# Reading an antibody interface, side chain by side chain

Our target is a DUF6429 family protein from a Streptococcus species: MVKRSAEQAQLDLTLALMYLNRFRERLPKSWGDVKAPYQSWKDYDFDVINQLDEDALIYQSSHRAKYITLTEDGIARAKAILSELEIEDFDF

Our starting antibody Fv, numbered sequentially along each chain: VH: EVQLQESGPGLVQPSQSLSITCTVSGFSLSSYAVHWVRQSPGKGLEWLGVIYSQGTEAYNAAFISRLSISKDNSKSQVFFKMNSLQTNDTAIYFCVRMLKSSLSLAYWGQGTLVTVSA VL: DVLMTQTPLSLPVSLGDQASISCRSSQTLILGDGDSFLEWYLQKPGQSPKLLIYKVSNRASGVPDRFSGSGSGTDFTLKISRVEAADLGVYYCFQSVHSPRTFGGGTKLEIK

In silico complex, binder last:
Amino acid sequence: MVKRSAEQAQLDLTLALMYLNRFRERLPKSWGDVKAPYQSWKDYDFDVINQLDEDALIYQSSHRAKYITLTEDGIARAKAILSELEIEDFDF
Amino acid sequence: EVQLQESGPGLVQPSQSLSITCTVSGFSLSSYAVHWVRQSPGKGLEWLGVIYSQGTEAYNAAFISRLSISKDNSKSQVFFKMNSLQTNDTAIYFCVRMLKSSLSLAYWGQGTLVTVSA
Amino acid sequence: DVLMTQTPLSLPVSLGDQASISCRSSQTLILGDGDSFLEWYLQKPGQSPKLLIYKVSNRASGVPDRFSGSGSGTDFTLKISRVEAADLGVYYCFQSVHSPRTFGGGTKLEIK
């Protein structure tokens, strides 16, 4: 495993944790198979959140929003980090 | 002023590798992702992949087996390498910086034409 | 992959006409609190694409107000209220919500 800087690790581990702590709004069953995007609460360092948002690995609708949304890129990156760390992935 | 400029070989023979260098100015590669897009007559505009600010990459699944992207932040350069070129890889190749708040490809290089000819 | 279907493929106009270009996506383009992420680009001959519209209806810096975007769900429209010579070229819609990011096939705006 290639060593990463502390700054890179903070970004990677925070993104992986956002994924592990993800949640999804329940949508009315009358909407069929439409699924809400995955989200995570903003319980993390704001500079880290802002850099992940800058890379489009997450999306924040405003700096004042209480949560972020995981993008498909962010989910894919989080899964790669989990795999590298040998952490089991899961579905709801 | 944000600028990106691609430098490539022009002509490549089939089965050989393509290397393109994107030189950027007006922003730091340590703070912004850089994307790669190509434009070809057969497939139009195609997104190929990205290198994130922290140096990891993601690729379009159609290209993942033969594409690698890397960078040198201190030189403000992003490197694109694609192996096993065929004639349908003939395209204009662009490096692009995203505008974060809109998830849009706001800053494009001029593009470099790569022709794959037997 | 999300298919982005543009119509028409070619749109001949006279200068001063209104032009309307359609883009349909095979999936919804919603991210976050109901924001839709559909972009429009103009590529003039010999140039790189330039961003015109982001998030469906927001004009990029320097884009004149005769350009307007609208739409929701999977159906999106770009309108040009009074076509000028500088508006000629190929228009592309683009989505960045789903991986891989995908472009429409293009609509060529040209003089009759």

Every structure and binding outcome here is computed, not measured in the lab.

## The VL loops and the second VH loop

We begin with VL D35->Y and VL H98->R. Should these replacements be adopted, the target is predicted to be held about equally tightly. VL H98 hydrogen-bonds to the target's E72, and arginine turns that into a salt bridge. Meanwhile, VL Y35 gives up the aspartate's hydrogen bond to target Y59, and VL D33 takes it over, abandoning its own bonds to target S61 and Y67. Gains and losses may cancel. The starting design remains our best so far, the incumbent on which the next trial builds.

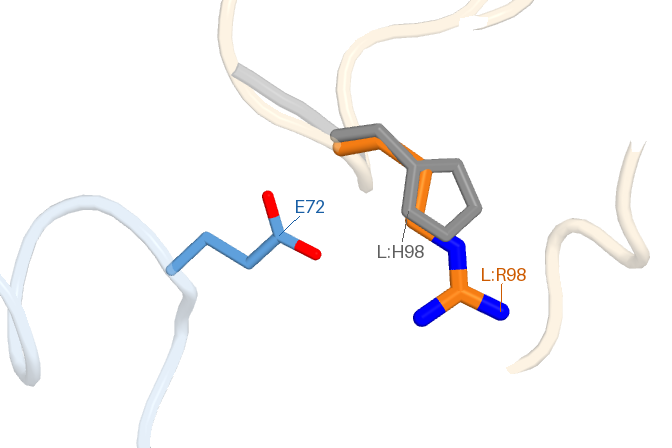
VL H98->R beside target E72, with the old side chain gray, the new one orange and the target blue. In every panel, a dashed line is a polar contact in that particular model; some don't hold up in repeat predictions, and the text doesn't count them.

Next come VH Y52->K and VL G32->S. Our model estimates that they greatly diminish binding. VH Y52 rests against target D55 and L57, while VL G32 only grazes target P37, Y59 and T69. The altered antibody cannot be placed reliably, so we have no new contacts to read. Losing either the ring's broad surface or the glycine's backbone freedom could be responsible.

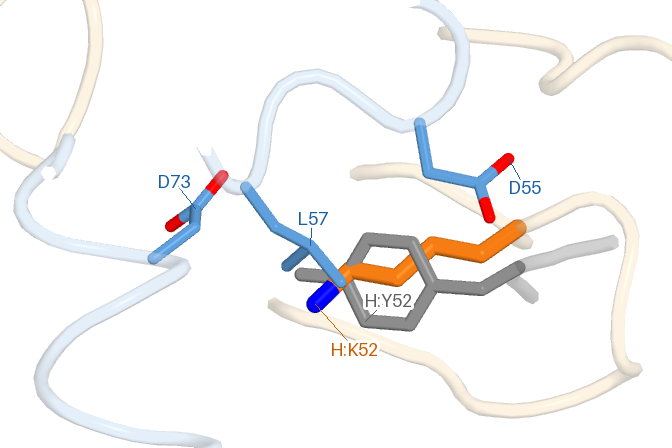
VH Y52->K with target D55, L57 and D73.

With VH S53->N, VH Q54->G, VH K100->R and VL D35->V in place, the antibody is expected to bind far worse. In the incumbent, VH S53 hydrogen-bonds to target Q51 and D55, VH Q54 lies against target Q8, VH K100 against target E54, and VL D35 bonds to target Y59. All these sites change at once, and no dependable complex emerges, so we cannot single out a cause.

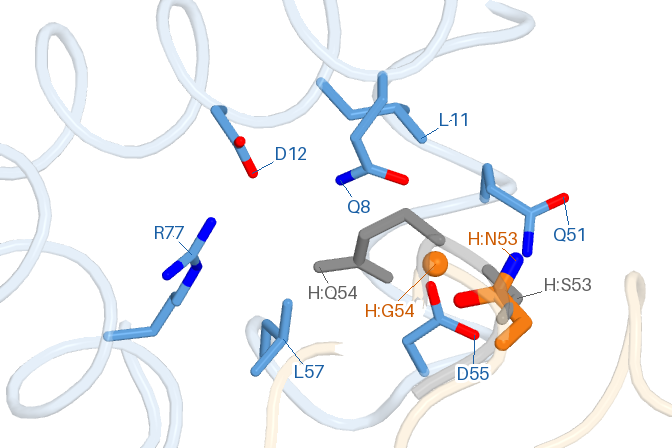
VH S53->N and VH Q54->G among target residues including Q8, Q51 and D55.

Should we adopt VH S31->G and VH Y52->W, the predicted hold on the target becomes much weaker. VH S31 bonds to target Q51 through its backbone, which glycine could also do. Tryptophan, however, asks for more room than tyrosine beside target D55 and L57. Crowding is possible, but the modelled arrangement is too uncertain to show it.

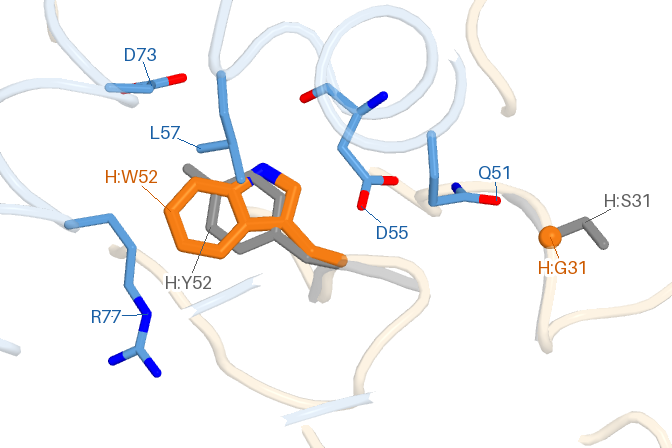
VH Y52->W and VH S31->G with target Q51, D55, L57, D73 and R77.

Now take VH Q54->F alone. Our model estimates that binding hardly changes. The glutamine touches target Q8; phenylalanine keeps that contact, adds a backbone hydrogen bond there, and reaches target L11 and L57. An aromatic ring suits those leucines, yet the extra contact brings no clear benefit. Elsewhere, VL D33 no longer lies snugly against target Y67. We keep the incumbent.

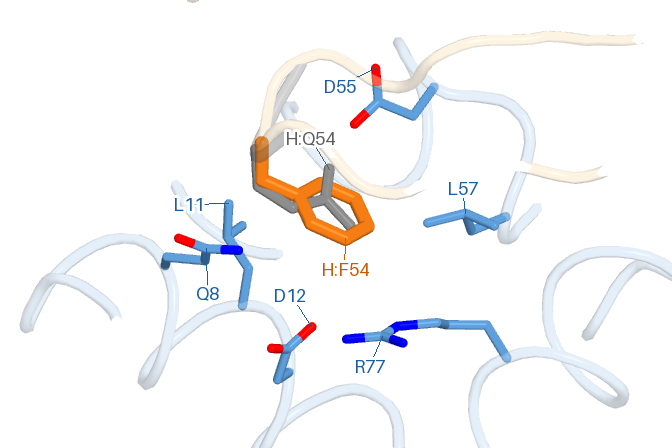
VH Q54->F near target residues including Q8, L11 and L57.

With VH Q54->E and VL D33->Q in place, expected binding is far poorer, and there is no trustworthy structure to inspect. One replacement puts a negative charge where glutamine meets target Q8. The other lengthens and neutralizes the aspartate that bonds to target S61 and Y67. Hydrogen bonds depend on precise reach, so that could matter as much as the new charge.

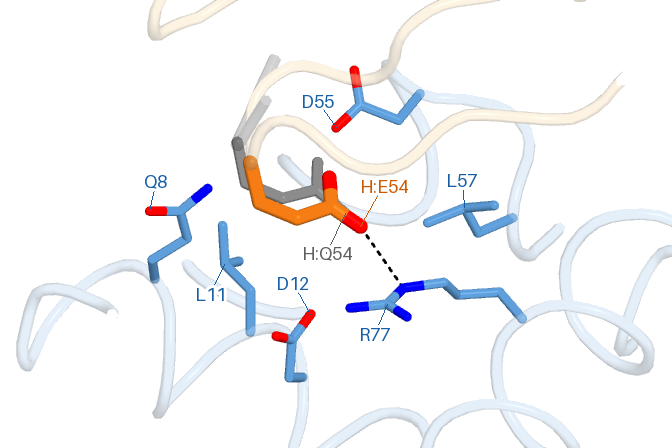
VH Q54->E near target residues including Q8, D12 and D55.

Should VH Y52->W be paired with VH K100->R, the target is predicted to be held much more weakly. Tryptophan retains the tyrosine's contacts with target D55 and L57, bonds to the backbone of that D55, and extends to target D73 and R77. Arginine still touches target E54 and forms salt bridges with it and target D53. These contacts look attractive and do not explain the loss. Our incumbent is still the starting design.

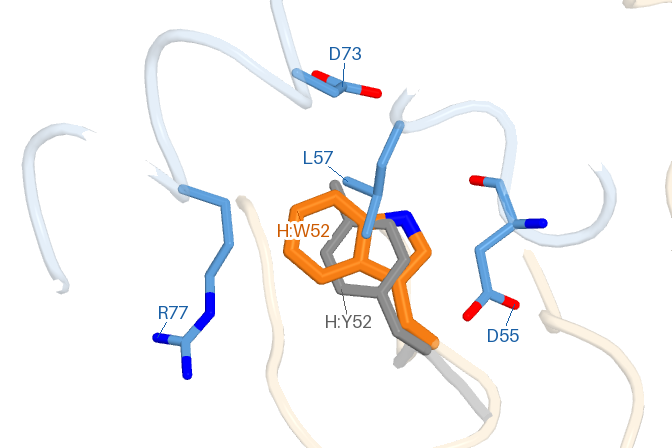
VH Y52->W with target D55, L57, D73 and R77.

## Around target Q51 to A56, and E72 and D73

We now try VH S31->G by itself. Our model estimates that it boosts binding, and it becomes the incumbent. The backbone hydrogen bond to target Q51 is present before and after, so the contacts offer no explanation; perhaps glycine lets the loop settle more comfortably. This also points to VH W52 as the likely liability when those two replacements come together.

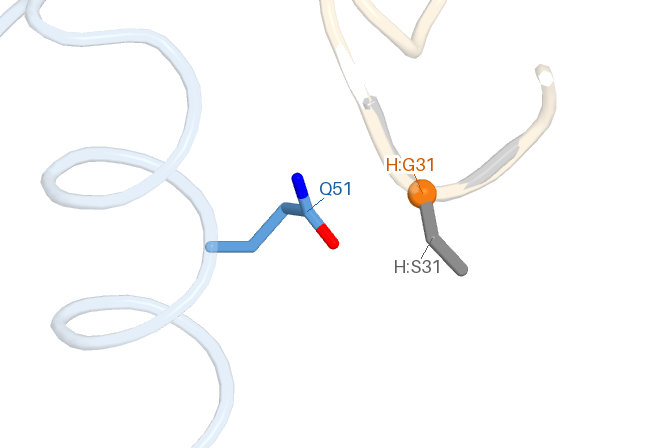
VH S31->G beside target Q51.

With VH Y32->W and VL R101->K added, the antibody is expected to bind far worse. The larger ring still leans on target E54, and lysine still makes a salt bridge with target D73. A hydrogen bond that the incumbent makes from VH Y52 to target D73 disappears, but that alone is a thin explanation. Preserving a side chain's chemical class does not guarantee preserving its fit.

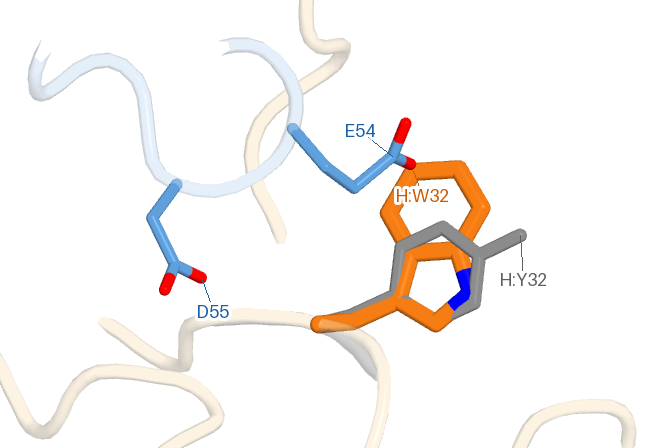
VH Y32->W beside target E54 and D55.

Should VH L103->M be adopted, the predicted grip stays about the same. Leucine sits against target A56, whereas the more flexible methionine only brushes target A56 and T71. VH Q54 picks up target L11, and the bond from VH Y52 to target D73 goes again, suggesting that this bond is dispensable. The incumbent stays.

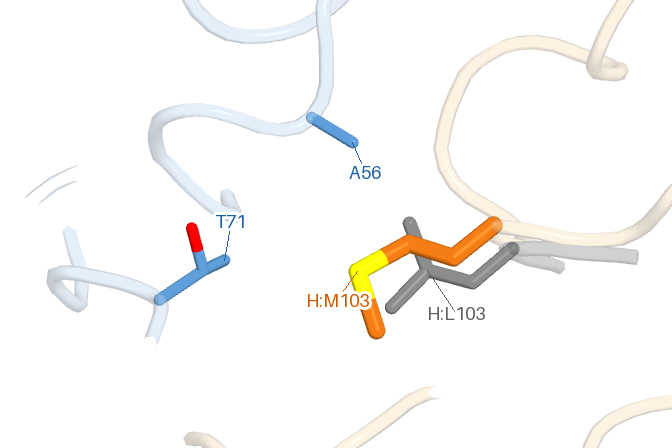
VH L103->M with target A56 and T71.

The next trial is VL R101->Y, which our model estimates diminishes binding. Tyrosine touches target D73 and hydrogen-bonds to it, but cannot reproduce arginine's salt bridge. VH Y52 also loses its bond to that aspartate. Charge probably helps here, though the earlier trial containing VL K101 cautions us that a salt bridge is no guarantee. We keep the arginine.

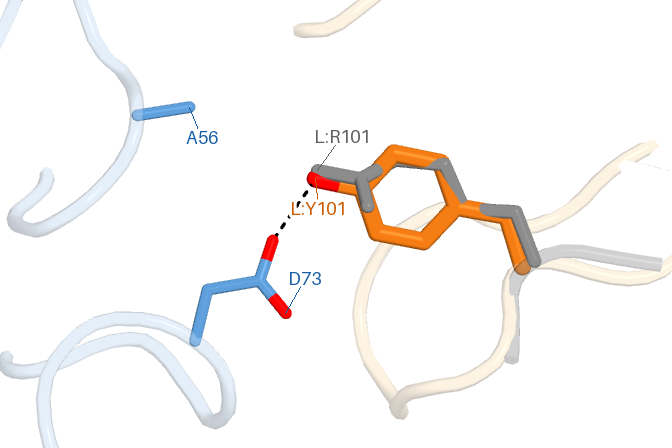
VL R101->Y with target A56 and D73.

With VH S101->L and VL S99->T in place, the antibody is expected to bind better, and both join the incumbent. At VH 101, leucine only skims target Y59, as serine does. At VL 99, threonine keeps the backbone bond to target E72 and adds a hydrogen bond to target D73, while VH Y52 releases its own. Threonine's branching may help orient its hydroxyl toward the acid, but this trial cannot divide the credit.

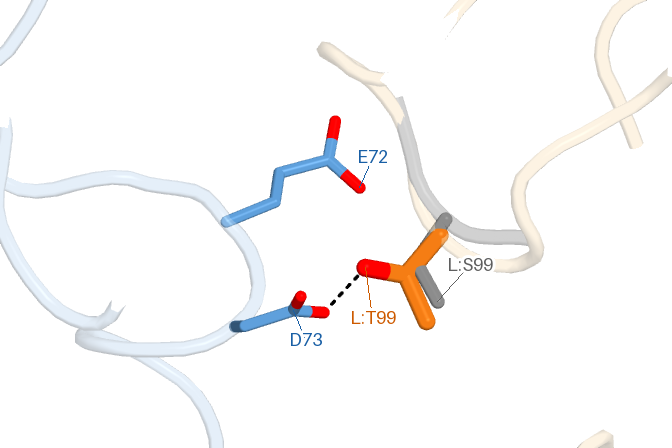
VL S99->T beside target E72 and D73.

## The VH contacts with target E54 and R77

Should we adopt VH Y32->S, the target is predicted to be held more weakly. Tyrosine lies against target E54, in a helix; little serine loses that contact and scarcely reaches target D55. A new hydrogen bond from VL K55 to target Y59 apparently does not compensate. The ring's surface seems to matter, and we retain it.

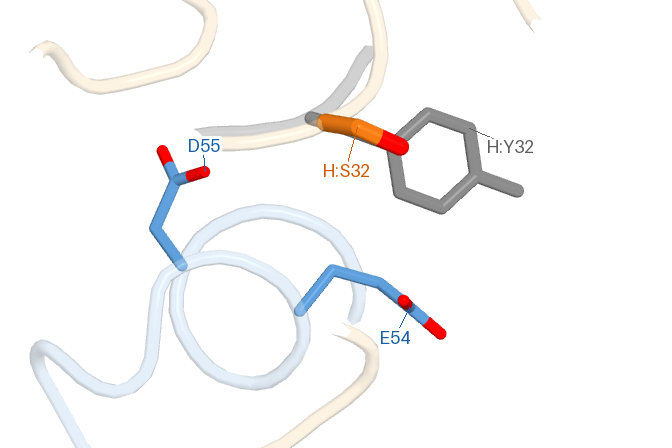
VH Y32->S beside target E54 and D55.

For VH T56->V, our model estimates essentially unchanged binding. Both side chains rest against target R77. Valine has nearly threonine's shape, with a methyl in place of the hydroxyl, so we infer that the hydroxyl contributes little here. The incumbent keeps threonine.

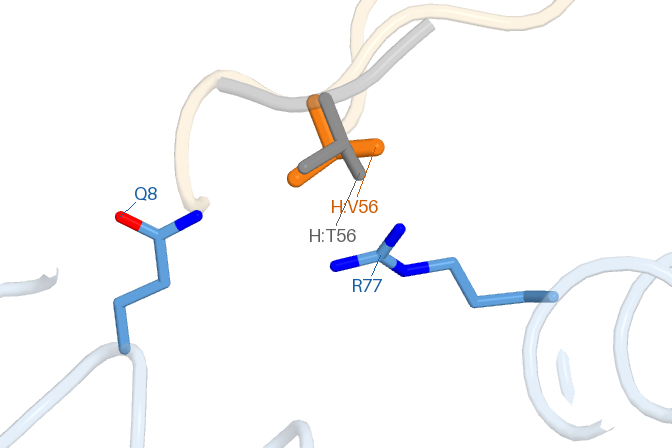
VH T56->V with target Q8 and R77.

With VH Y32->P in place, expected binding falls steeply. Like serine, proline gives up target E54 and makes only glancing contact with target D55. It also constrains the backbone and removes an amide hydrogen, which may explain why it fares worse than serine. Tyrosine stays.

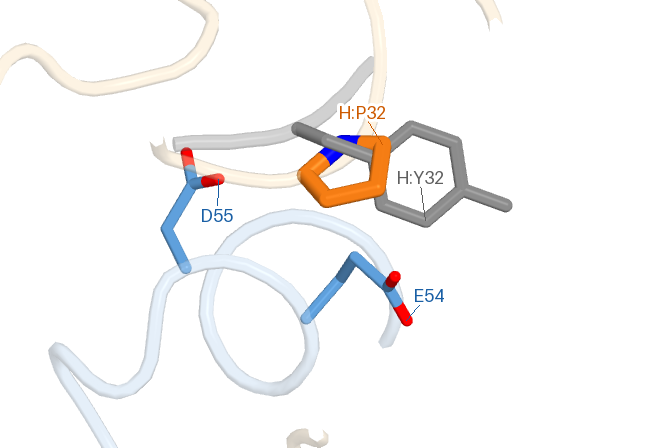
VH Y32->P beside target E54 and D55.

## The first VL loop and the surface around target D55

Should VH L103->M and VL I30->Y be adopted together, the target is predicted to be held more tightly, and this pair makes our new incumbent. VL I30 has no persistent target contact. Tyrosine hydrogen-bonds to target E25 and nestles against that residue and target L27, W31 and P37, a mixed patch well suited to a ring with a polar tip.

VH M103, meanwhile, loses the leucine's contact with target A56. VL D33 gives up its bond to target Y67 and gains a backbone bond to target E25, although this brings two negative charges close. Because the methionine makes little difference alone, on an earlier incumbent, the tyrosine is the likelier source of the gain.

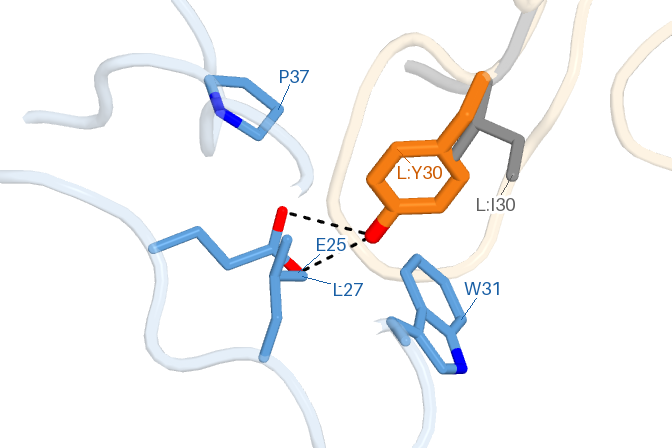
VL I30->Y with target E25, L27, W31 and P37.

Now we combine VH Y52->R, VH S104->A, VL F37->M and VL A60->L. Our model estimates that they strengthen binding, and all four enter the incumbent. VH R52 lies against target D55 and L57 as tyrosine does, and VL M37 inherits the phenylalanine's contact with target Y59. Neither VH 104 nor VL 60 steadily touches the target, before or after.

Elsewhere, VH K100 goes from simply touching target E54 to forming a salt bridge, and VH L101 reaches target Q60 and H63. The benefit may therefore come indirectly, through the seating of the third VH loop. Arginine could suit the acidic surroundings of VH 52, but lysine there belongs to a pair that fares badly, so we cannot simply credit charge.

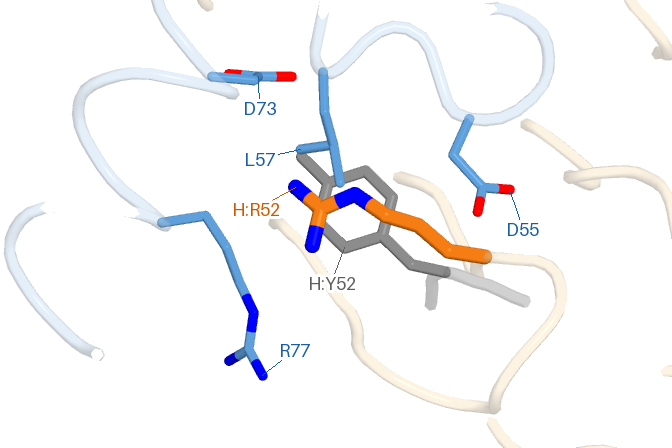
VH Y52->R with target D55, L57, D73 and R77.

With VH A33->N and VL T99->S in place, the antibody is expected to bind worse, and we keep neither. Where alanine only grazes target E54 and D55, asparagine presses against that D55 and bonds to its backbone. But VH G31 loses its backbone bond to target Q51, and VL S99 keeps the bond to target E72 while dropping the one to target D73. Either loss might outweigh the new contact.

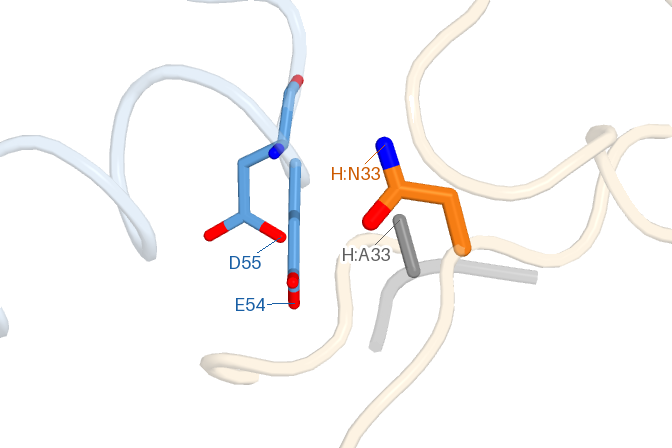
VH A33->N beside target E54 and D55.

## The whole interface

Our best design carries VH S31->G, Y52->R, S101->L, L103->M and S104->A, together with VL I30->Y, F37->M, A60->L and S99->T. It is predicted to bind far better than the start, and its interface is modelled with confidence.

Here is its sequence: VH: EVQLQESGPGLVQPSQSLSITCTVSGFSLSGYAVHWVRQSPGKGLEWLGVIRSQGTEAYNAAFISRLSISKDNSKSQVFFKMNSLQTNDTAIYFCVRMLKLSMALAYWGQGTLVTVSA VL: DVLMTQTPLSLPVSLGDQASISCRSSQTLYLGDGDSMLEWYLQKPGQSPKLLIYKVSNRLSGVPDRFSGSGSGTDFTLKISRVEAADLGVYYCFQSVHTPRTFGGGTKLEIK

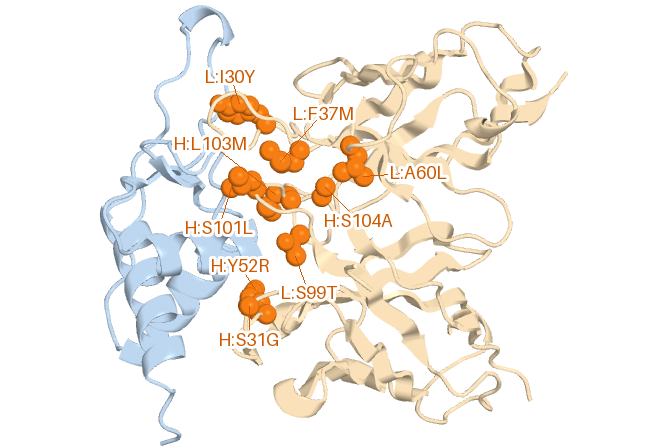
The whole final complex, with the target pale blue, the antibody pale orange and the side chains that differ from the start as orange spheres.

So what does this target want? Along its stretch from Q51 to L57, the predictions favor glycine at VH 31, tyrosine at VH 32, and a small hydrogen-bonding serine at VH 53. The favored design also lays the long VH R52 against target D55 and L57, and pairs the positive VH K100 with target E54. Nonpolar side chains fill in nearby: in the final model, VH M98 and M103 meet target A56, and VH L101 meets target Q60 and H63.

On VL, the predictions favor tyrosine at 30 for the patch around target E25 and W31, and threonine at 99 for target E72 and D73, though neither is tried alone. VL L31, D35 and M37 give target Y59 nonpolar contact and a hydrogen bond, while the polar VL D33 and H98 bond to target S61 and E72, respectively.

The predictions argue against serine or proline at VH 32 and tyrosine at VL 101, even though the VL R101 salt bridge is absent from the final model. Less directly, they argue against tryptophan at VH 52. They are indifferent to phenylalanine at VH 54 and valine at VH 56. Overall, they favor preserving the fit around target E54 and D55 while reaching new surface with the first VL loop.